# Side-chain replacements in a nanobody designed against a bacterial methyltransferase

The target is a bacterial methyltransferase, possibly only one domain of it, and the binder is a nanobody (VHH). All structures and binding outcomes here come from computational predictions, not measurements.

Target sequence: MSNDTATATTTQSTWVASGPAGAVGSIHRTGDGFAIRVGREADYHGAYPTLDVAKRAMHAALGPGADRPEFTEH

Starting nanobody: QVQLVESGGGLVQAGGSLRLACIASGRYFVLYDVAWFRQAPGKEREFVAAILWDGIKTYYGESVKGRFTISRDNAKNTVYLQMNRLKPEDTAVYFCAARQPTSLSPRDENAYSFWGQGTQVTVSS

The predicted pose of the binder on its target:
């Protein structure tokens, strides 16, 4: 938790991407758009303009033939 | 972290063609926007072309539009610049550059965090 003032007044949204064997990444809303984290990386990447574009980028990062992940908002 | 290496530069007669390659190493290259810039001696670096991560959106500098084509092959972690109908004014060192998608213009060199060392293209008259 990097921000102690981030209780109900911080409007950060996160979506967890789930594949057949569990979580494969996540998407975090930022001031510049939507950032993604793939696999076990520590940092979020990019500033995608919409959630749908970020989901497509996540799917692309999983490689050819990968099933589209299921996304769950937290 | 992404590392970039350019290849395919050389000497060519005016009217000829060259194909440059920007070969990337590093994880998740498929998520990077890639651009080519060029710099002739004594001139400022100039935008040449860009292709976004999704392979759909492309951008070209006015002086090369219609002659150069940018493309990508994510299986090979490579972006290509096909340069046709080359002119002496295309003579320059060509650099490839990569960025994570951002709100900055794909033409803005300051939007790019990773740069290759450059490859010389010389077009003789």
């Amino acid at each position: 938790m990097s921000n102690d003032t981030a209780t109900a007044t911080t409007t950060q949204s996160t979506w967890v991407a789930s594949g057949p064997a569990g979580a494969v990444g996540s998407i975090h809303r930022t001031g510049d758009g939507f950032a993604i984290r793939v696999g076990r990386e520590a940092d979020y990447h990019g500033a995608y303009p919409t959630l749908d574009v970020a989901k497509r980028a996540m799917h692309a990062a999983l490689g050819p033939g990968a099933d589209r992940p299921e996304f769950t908002e937290h | 972290q992404v590392q970039l290496v350019e290849s395919g530069g050389g000497l060519v007669q005016a009217g000829g063609s060259l194909r440059l390659a920007c070969i990337a190493s590093g994880r998740y290259f498929v998520l990077y926007d890639v651009a080519w810039f060029r710099q002739a001696p004594g001139k400022e670096r100039e935008f040449v072309a860009a292709i976004l991560w999704d392979g759909i959106k492309t951008y070209y500098g006015e002086s090369v539009k219609g002659r150069f084509t940018i493309s990508r092959d994510n299986a090979k972690n490579t972006v290509y610049l096909q340069m046709n109908r080359l002119k002496p004014e295309d003579t320059a060192v060509y650099f490839c550059a990569a960025r994570q998608p951002t709100s900055l213009s794909p033409r803005d060199e300051n939007a790019y965090s990773f740069w290759g060392q450059g490859t010389q293209v010389t077009v003789s008259s």

The target site spans strand residues Ile36 and Val38, loop residues Glu41 and His45 through Tyr48, and helical residues Val53, Arg56, Ala57, Ala60 and Ala61. Numbering is sequential along each chain and follows no antibody scheme. Every replacement is in the nanobody, and each candidate is built from the best design so far, initially the starting sequence.

## 1. Positions 27 and 31

In models of the complex, the candidate with arginine 27 to leucine and leucine 31 to histidine binds less favorably than the starting design. Both positions lie in CDR1, where Arg27 grazes target Glu41 and Leu31 rests against target Ile36, Ala57 and Ala61. The candidate has no reliable pose. Polar histidine may suit that nonpolar patch poorly, but the two effects cannot be separated.

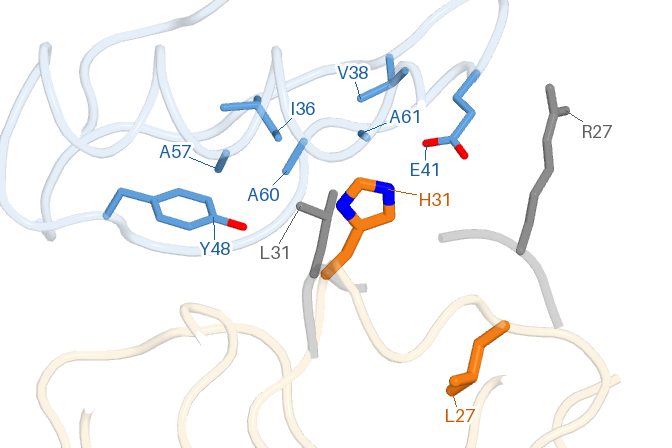
Arginine 27 to leucine and leucine 31 to histidine, overlaid on the earlier pose near target Ile36, Glu41 and Ala57, with old side chains gray, new ones orange and target residues blue. Dashes in these pictures mark polar contacts in a single prediction; some don't hold up in repeat predictions, and the text doesn't count them.

## 2. Position 31

Replacing leucine 31 with phenylalanine impairs predicted binding. Leucine's contacts with target Ile36, Ala57 and Ala61 give way to an uncertain pose. Since both side chains are hydrophobic, the ring's size or shape is the likely obstacle.

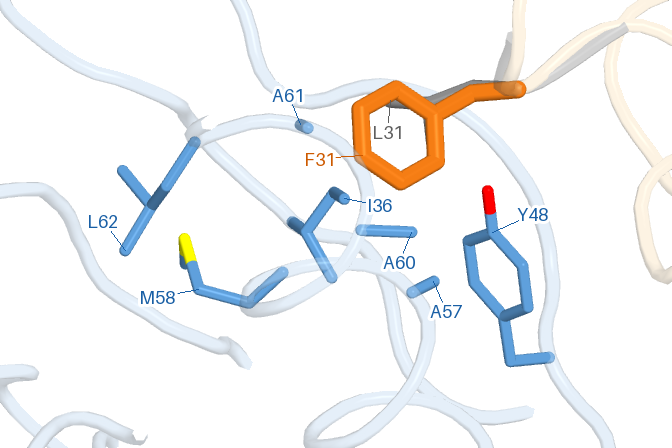
Leucine 31 to phenylalanine, overlaid on the earlier pose near target Ile36, Ala57 and Ala61.

## 3. Positions 53 and 100

With tryptophan 53 to phenylalanine and glutamine 100 to proline, the binder is predicted to underperform the starting design. Trp53 in CDR2 lies against target Tyr48 and Ala57, while Gln100 in CDR3 hydrogen-bonds to target His45 and the Gly46 backbone. No dependable pose emerges. Phenylalanine offers less surface and proline cannot donate hydrogen bonds, so either could be responsible.

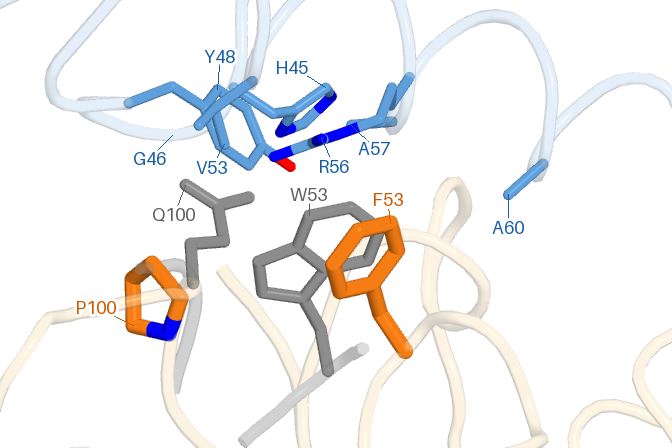
Tryptophan 53 to phenylalanine and glutamine 100 to proline, with target His45, Gly46, Tyr48 and Ala57.

## 4. Positions 30 and 31

The sequence containing valine 30 to asparagine and leucine 31 to tyrosine is expected to bind more loosely. Val30 only brushes target Ala60 and Ala61, beside the patch Leu31 covers. The candidate's placement is unresolved. Tyrosine may share phenylalanine's apparent difficulty, although the polar asparagine could also contribute.

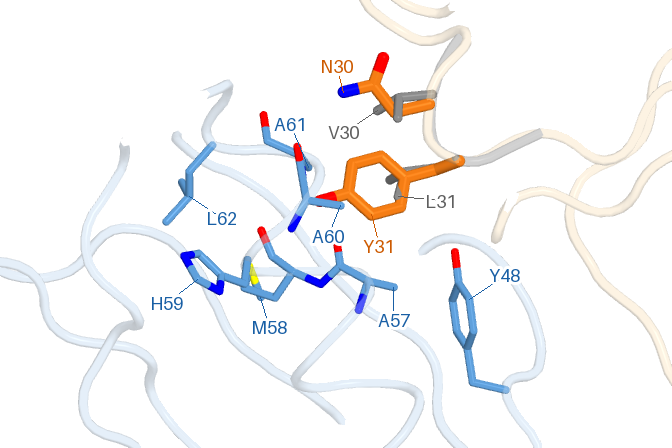
Valine 30 to asparagine and leucine 31 to tyrosine, overlaid on the earlier pose near target Ala57, Ala60 and Ala61.

## 5. Positions 28 and 101

The candidate with tyrosine 28 to phenylalanine and proline 101 to threonine is predicted to bind better than the starting design, and both replacements are carried forward. In CDR1, Phe28 keeps tyrosine's contacts with target Val38, Glu41 and Ala61, suggesting that the hydroxyl is dispensable. In CDR3, Thr101 keeps proline's backbone-to-backbone hydrogen bond with target Ala47 and its packing against Tyr48. A salt bridge also appears between binder Asp54 and target Arg56. It may help, but neither replacement can be credited individually.

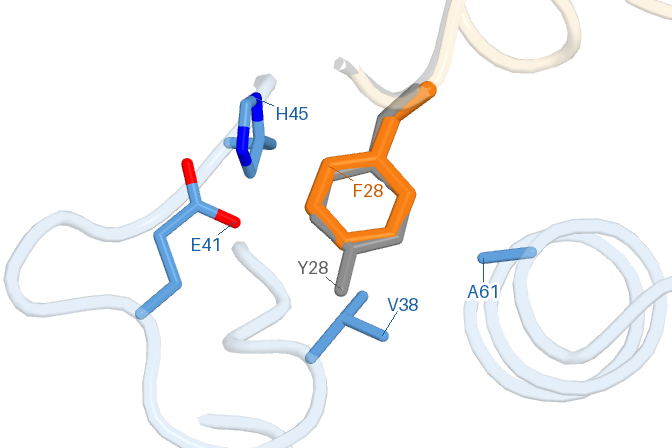
Tyrosine 28 to phenylalanine, with target Val38, Glu41, His45 and Ala61.

## 6. Positions 100 and 101

When modelled with the target, the variant carrying glutamine 100 to leucine and threonine 101 to proline binds far less favorably than the best design so far. It has no trustworthy pose. Proline is compatible with the starting interface, so suspicion falls on leucine, which cannot make glutamine's side-chain hydrogen bonds to target His45 and Gly46.

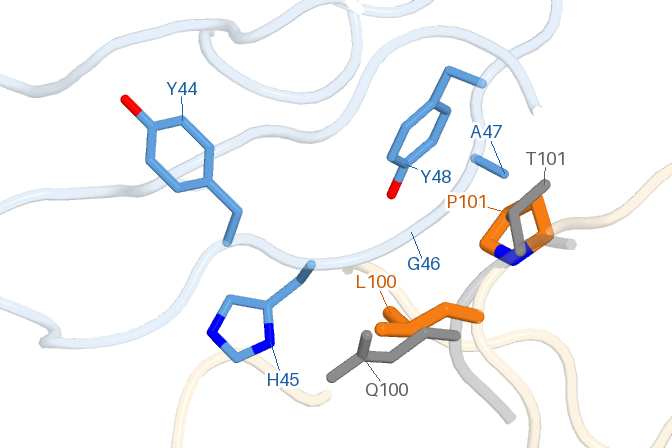
Glutamine 100 to leucine and threonine 101 to proline, with target His45, Gly46, Ala47 and Tyr48.

## 7. Positions 52 and 101

Introducing leucine 52 to glutamate together with threonine 101 to proline impairs computed binding. Neither side chain at CDR2 position 52 touches the target consistently, and proline preserves the interactions with target Ala47 and Tyr48. The contacts do not explain the decline.

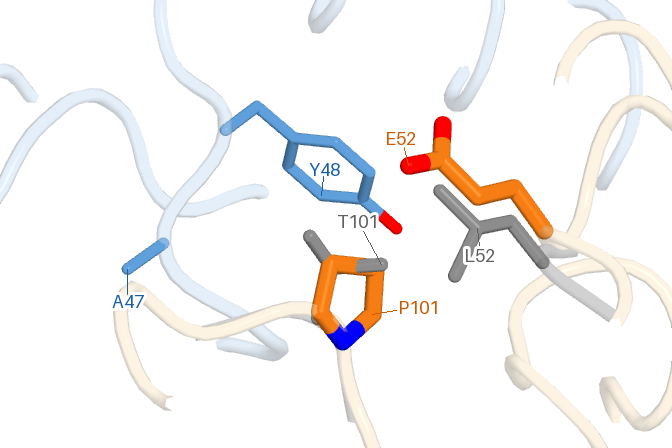
Leucine 52 to glutamate and threonine 101 to proline, with target Ala47 and Tyr48.

## 8. Position 101

With threonine 101 to histidine, the binder is predicted to outperform the best design so far, and the replacement is kept. The backbone hydrogen bond to target Ala47 and the packing against Tyr48 persist. Histidine's ring may fit the tyrosine better, though it gains no new partner. The salt bridge from binder Asp54 to target Arg56 disappears, so it seems inessential.

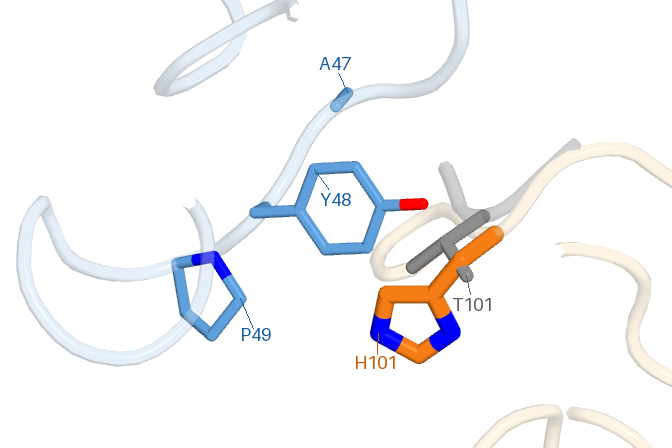
Threonine 101 to histidine, with target Ala47, Tyr48 and Pro49.

## 9. Positions 31 and 103

The sequence containing leucine 31 to proline and serine 103 to glycine is expected to bind much more loosely. In the best design so far, Leu31 reaches target His45 as well as Ile36, Ala57 and Ala61, whereas Ser103 in CDR3 just skims target Ala47. No clear pose results. Proline may sacrifice that packing, and either replacement could disturb its loop.

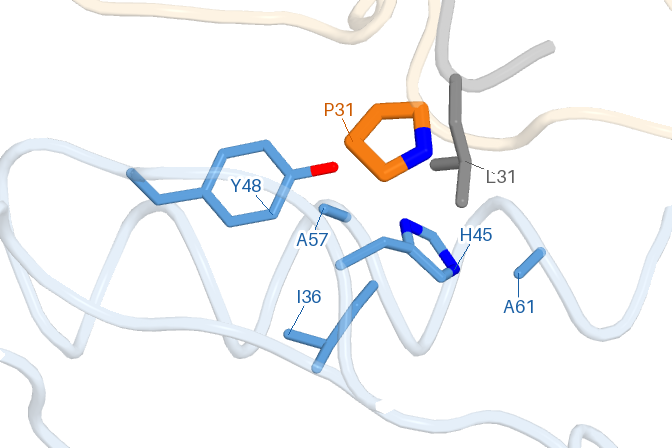
Leucine 31 to proline, with target Ile36, His45, Ala57 and Ala61.

## 10. Positions 27 and 103

Against the best design so far, the combination of arginine 27 to asparagine and serine 103 to proline is predicted to bind far worse. Arg27 by now forms a salt bridge with target Glu41, which neutral asparagine cannot reproduce. Proline may also constrain CDR3 near target Ala47. The candidate's pose is too uncertain to distinguish these explanations.

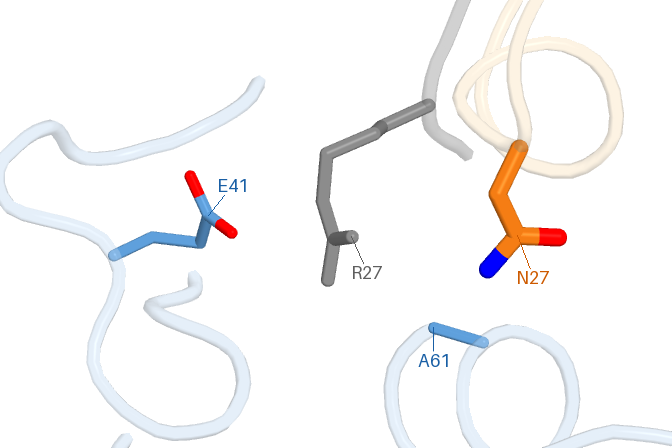
Arginine 27 to asparagine, overlaid on the earlier pose near target Glu41 and Ala61.

## 11. Position 31

In the modelled complex, the leucine 31 to isoleucine variant binds far less favorably. Isoleucine retains target Ile36, Ala57 and Ala61 but loses His45, and the salt bridge between binder Arg27 and target Glu41 is also lost. The two side chains are isomers, so branching next to the backbone may be enough to shift CDR1.

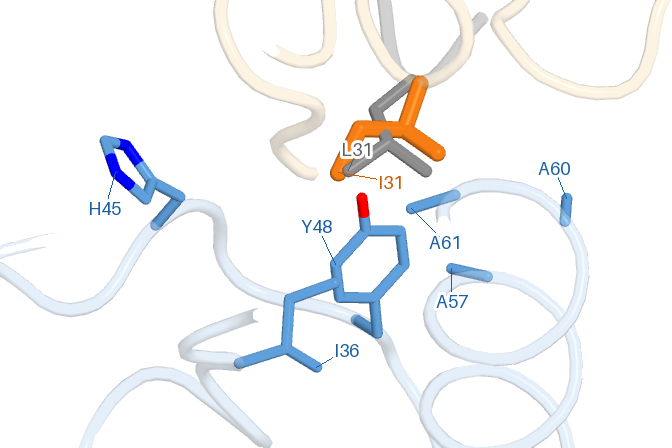
Leucine 31 to isoleucine, with target Ile36, His45, Ala57 and Ala61.

## 12. Position 53

Replacing tryptophan 53 with isoleucine sharply impairs predicted binding. Tryptophan spans target Tyr48, Arg56 and Ala57, whereas the candidate has no well-defined placement. A compact aliphatic side chain probably cannot cover the surface that the broad indole ring does.

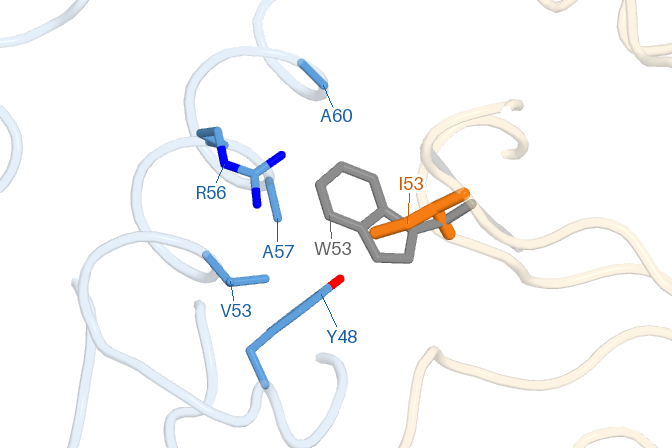
Tryptophan 53 to isoleucine, overlaid on the earlier pose near target Tyr48, Arg56 and Ala57.

## 13. Positions 28 and 100

With phenylalanine 28 to leucine and glutamine 100 to arginine, the binder is predicted to outperform the best design so far by a wide margin, and both replacements are carried forward. Leu28 keeps target Val38 and Glu41 but gives up Ala61. Arg100 still lies against target His45 and trades the hydrogen bond to the Gly46 backbone for a salt bridge with Glu41, while binder Arg27 loses its own bridge to that residue. The new charge pairing plausibly helps, although this candidate does not isolate it.

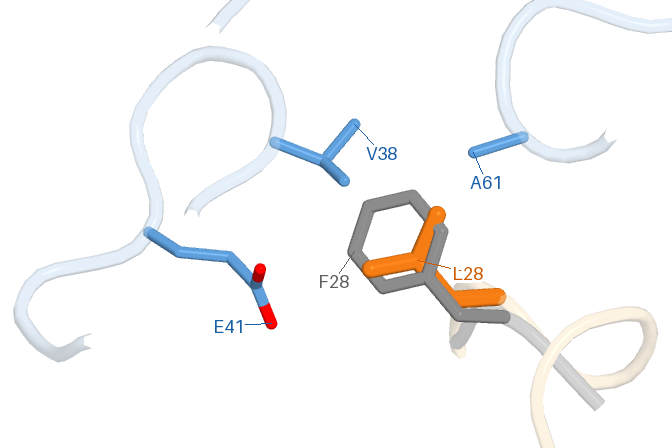
Phenylalanine 28 to leucine, with target Val38, Glu41 and Ala61.

## 14. Positions 100 and 101

The sequence containing arginine 100 to leucine and histidine 101 to valine is expected to bind much more loosely than the best design so far. No reliable pose is obtained. Leucine cannot form arginine's salt bridge with target Glu41, and valine removes the ring beside target Tyr48. Both losses may matter.

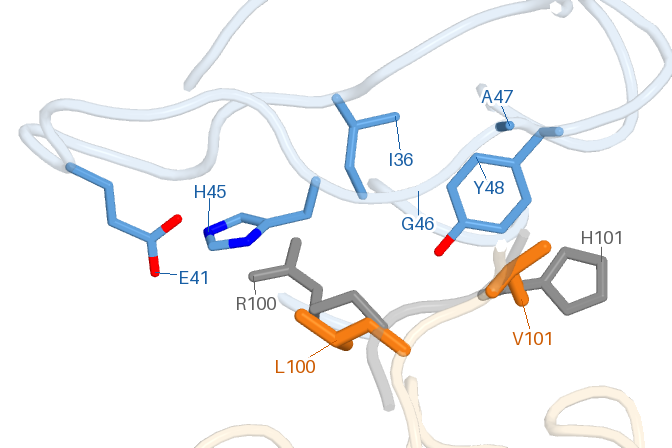
Arginine 100 to leucine and histidine 101 to valine, with target Glu41, His45, Ala47 and Tyr48.

## 15. Positions 28 and 31

The candidate with leucine 28 to lysine and leucine 31 to alanine is predicted to bind far worse. Before the replacements, Leu28 contacts target Val38 and Glu41, and Leu31 contacts Ala57 and Ala61. Afterwards the pose is indeterminate. Any attraction between lysine and Glu41 apparently fails to offset the removal of two hydrophobic side chains.

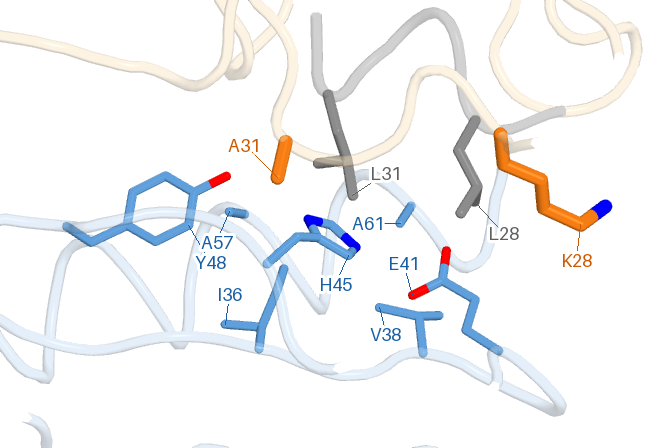
Leucine 28 to lysine and leucine 31 to alanine, with target Val38, Glu41, Ala57 and Ala61.

## 16. Position 100

In models of the complex, the arginine 100 to lysine variant binds far less favorably. Lysine stays against target His45 but makes no salt bridge with Glu41. Positive charge alone seems insufficient, perhaps because the bridge needs arginine's longer reach and flat guanidinium group.

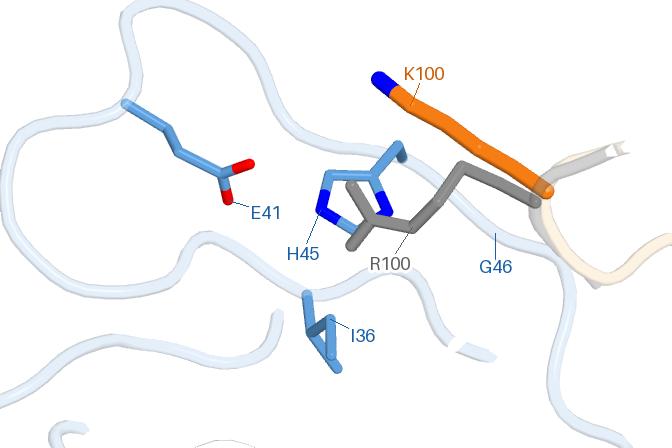
Arginine 100 to lysine, with target Ile36, Glu41, His45 and Gly46.

## 17. Position 100

Replacing arginine 100 with methionine greatly impairs computed binding. The uncharged side chain also rests against target His45, but the salt bridge is gone and binder Leu28 loses contact with target Glu41. Arginine may therefore help hold this part of the interface together.

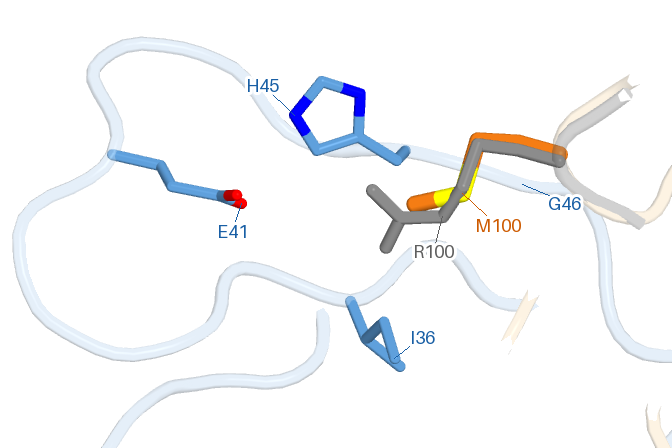
Arginine 100 to methionine, with target Ile36, Glu41, His45 and Gly46.

## 18. Positions 28 and 100

With leucine 28 to phenylalanine and arginine 100 to lysine, the binder is predicted to fall far short of the best design so far. Phenylalanine regains target Ala61 alongside Val38 and Glu41, while lysine again contacts His45 without bridging to Glu41. Lysine alone also causes a large decline, so this result does not show that leucine is preferable at position 28.

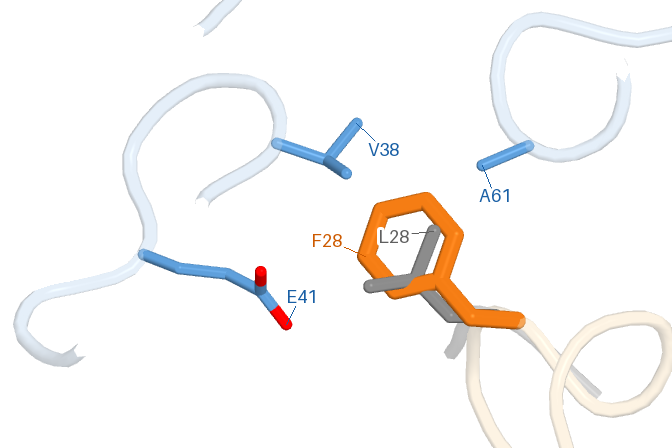
Leucine 28 to phenylalanine, with target Val38, Glu41 and Ala61.

## Final design and interface requirements

Candidate 13 is the best design overall, with a confidently modelled interface and far better predicted binding than the starting nanobody. Its net replacements are tyrosine 28 to leucine, glutamine 100 to arginine and proline 101 to histidine.

Final nanobody: QVQLVESGGGLVQAGGSLRLACIASGRLFVLYDVAWFRQAPGKEREFVAAILWDGIKTYYGESVKGRFTISRDNAKNTVYLQMNRLKPEDTAVYFCAARRHTSLSPRDENAYSFWGQGTQVTVSS

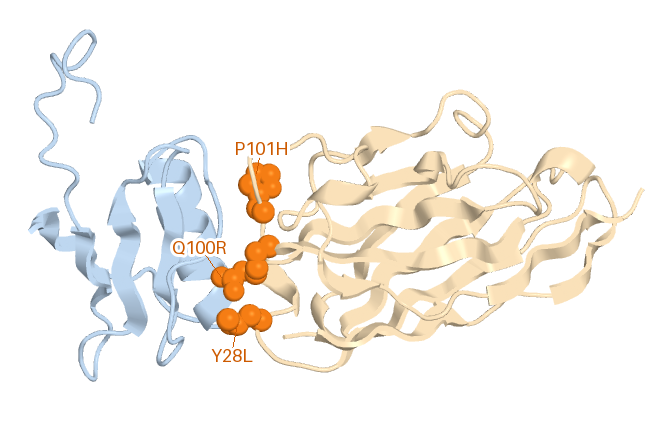
The whole final complex, with the target pale blue, the binder pale orange and side chains that differ from the start as orange spheres.

In CDR3, the predictions favor arginine at position 100, lying against target His45 and forming a salt bridge with Glu41. At position 101, they favor histidine over threonine beside target Tyr48, with the backbone hydrogen-bonded to Ala47.

In CDR2, they favor the broad ring of Trp53 across target Tyr48, Arg56 and Ala57. In CDR1, they favor Leu31 against target Ala57 and Ala61, and a hydrophobic residue at position 28 against Val38 and Glu41, with the choice between leucine and phenylalanine unresolved. Binder Val30 adds nonpolar contact with target Ala60.

The clearest replacements to avoid, each predicted to weaken binding on its own, are lysine or methionine at position 100, isoleucine at 53, and phenylalanine or isoleucine at 31. At these positions the target appears to need a particular shape and reach, beyond a matching charge or hydrophobicity.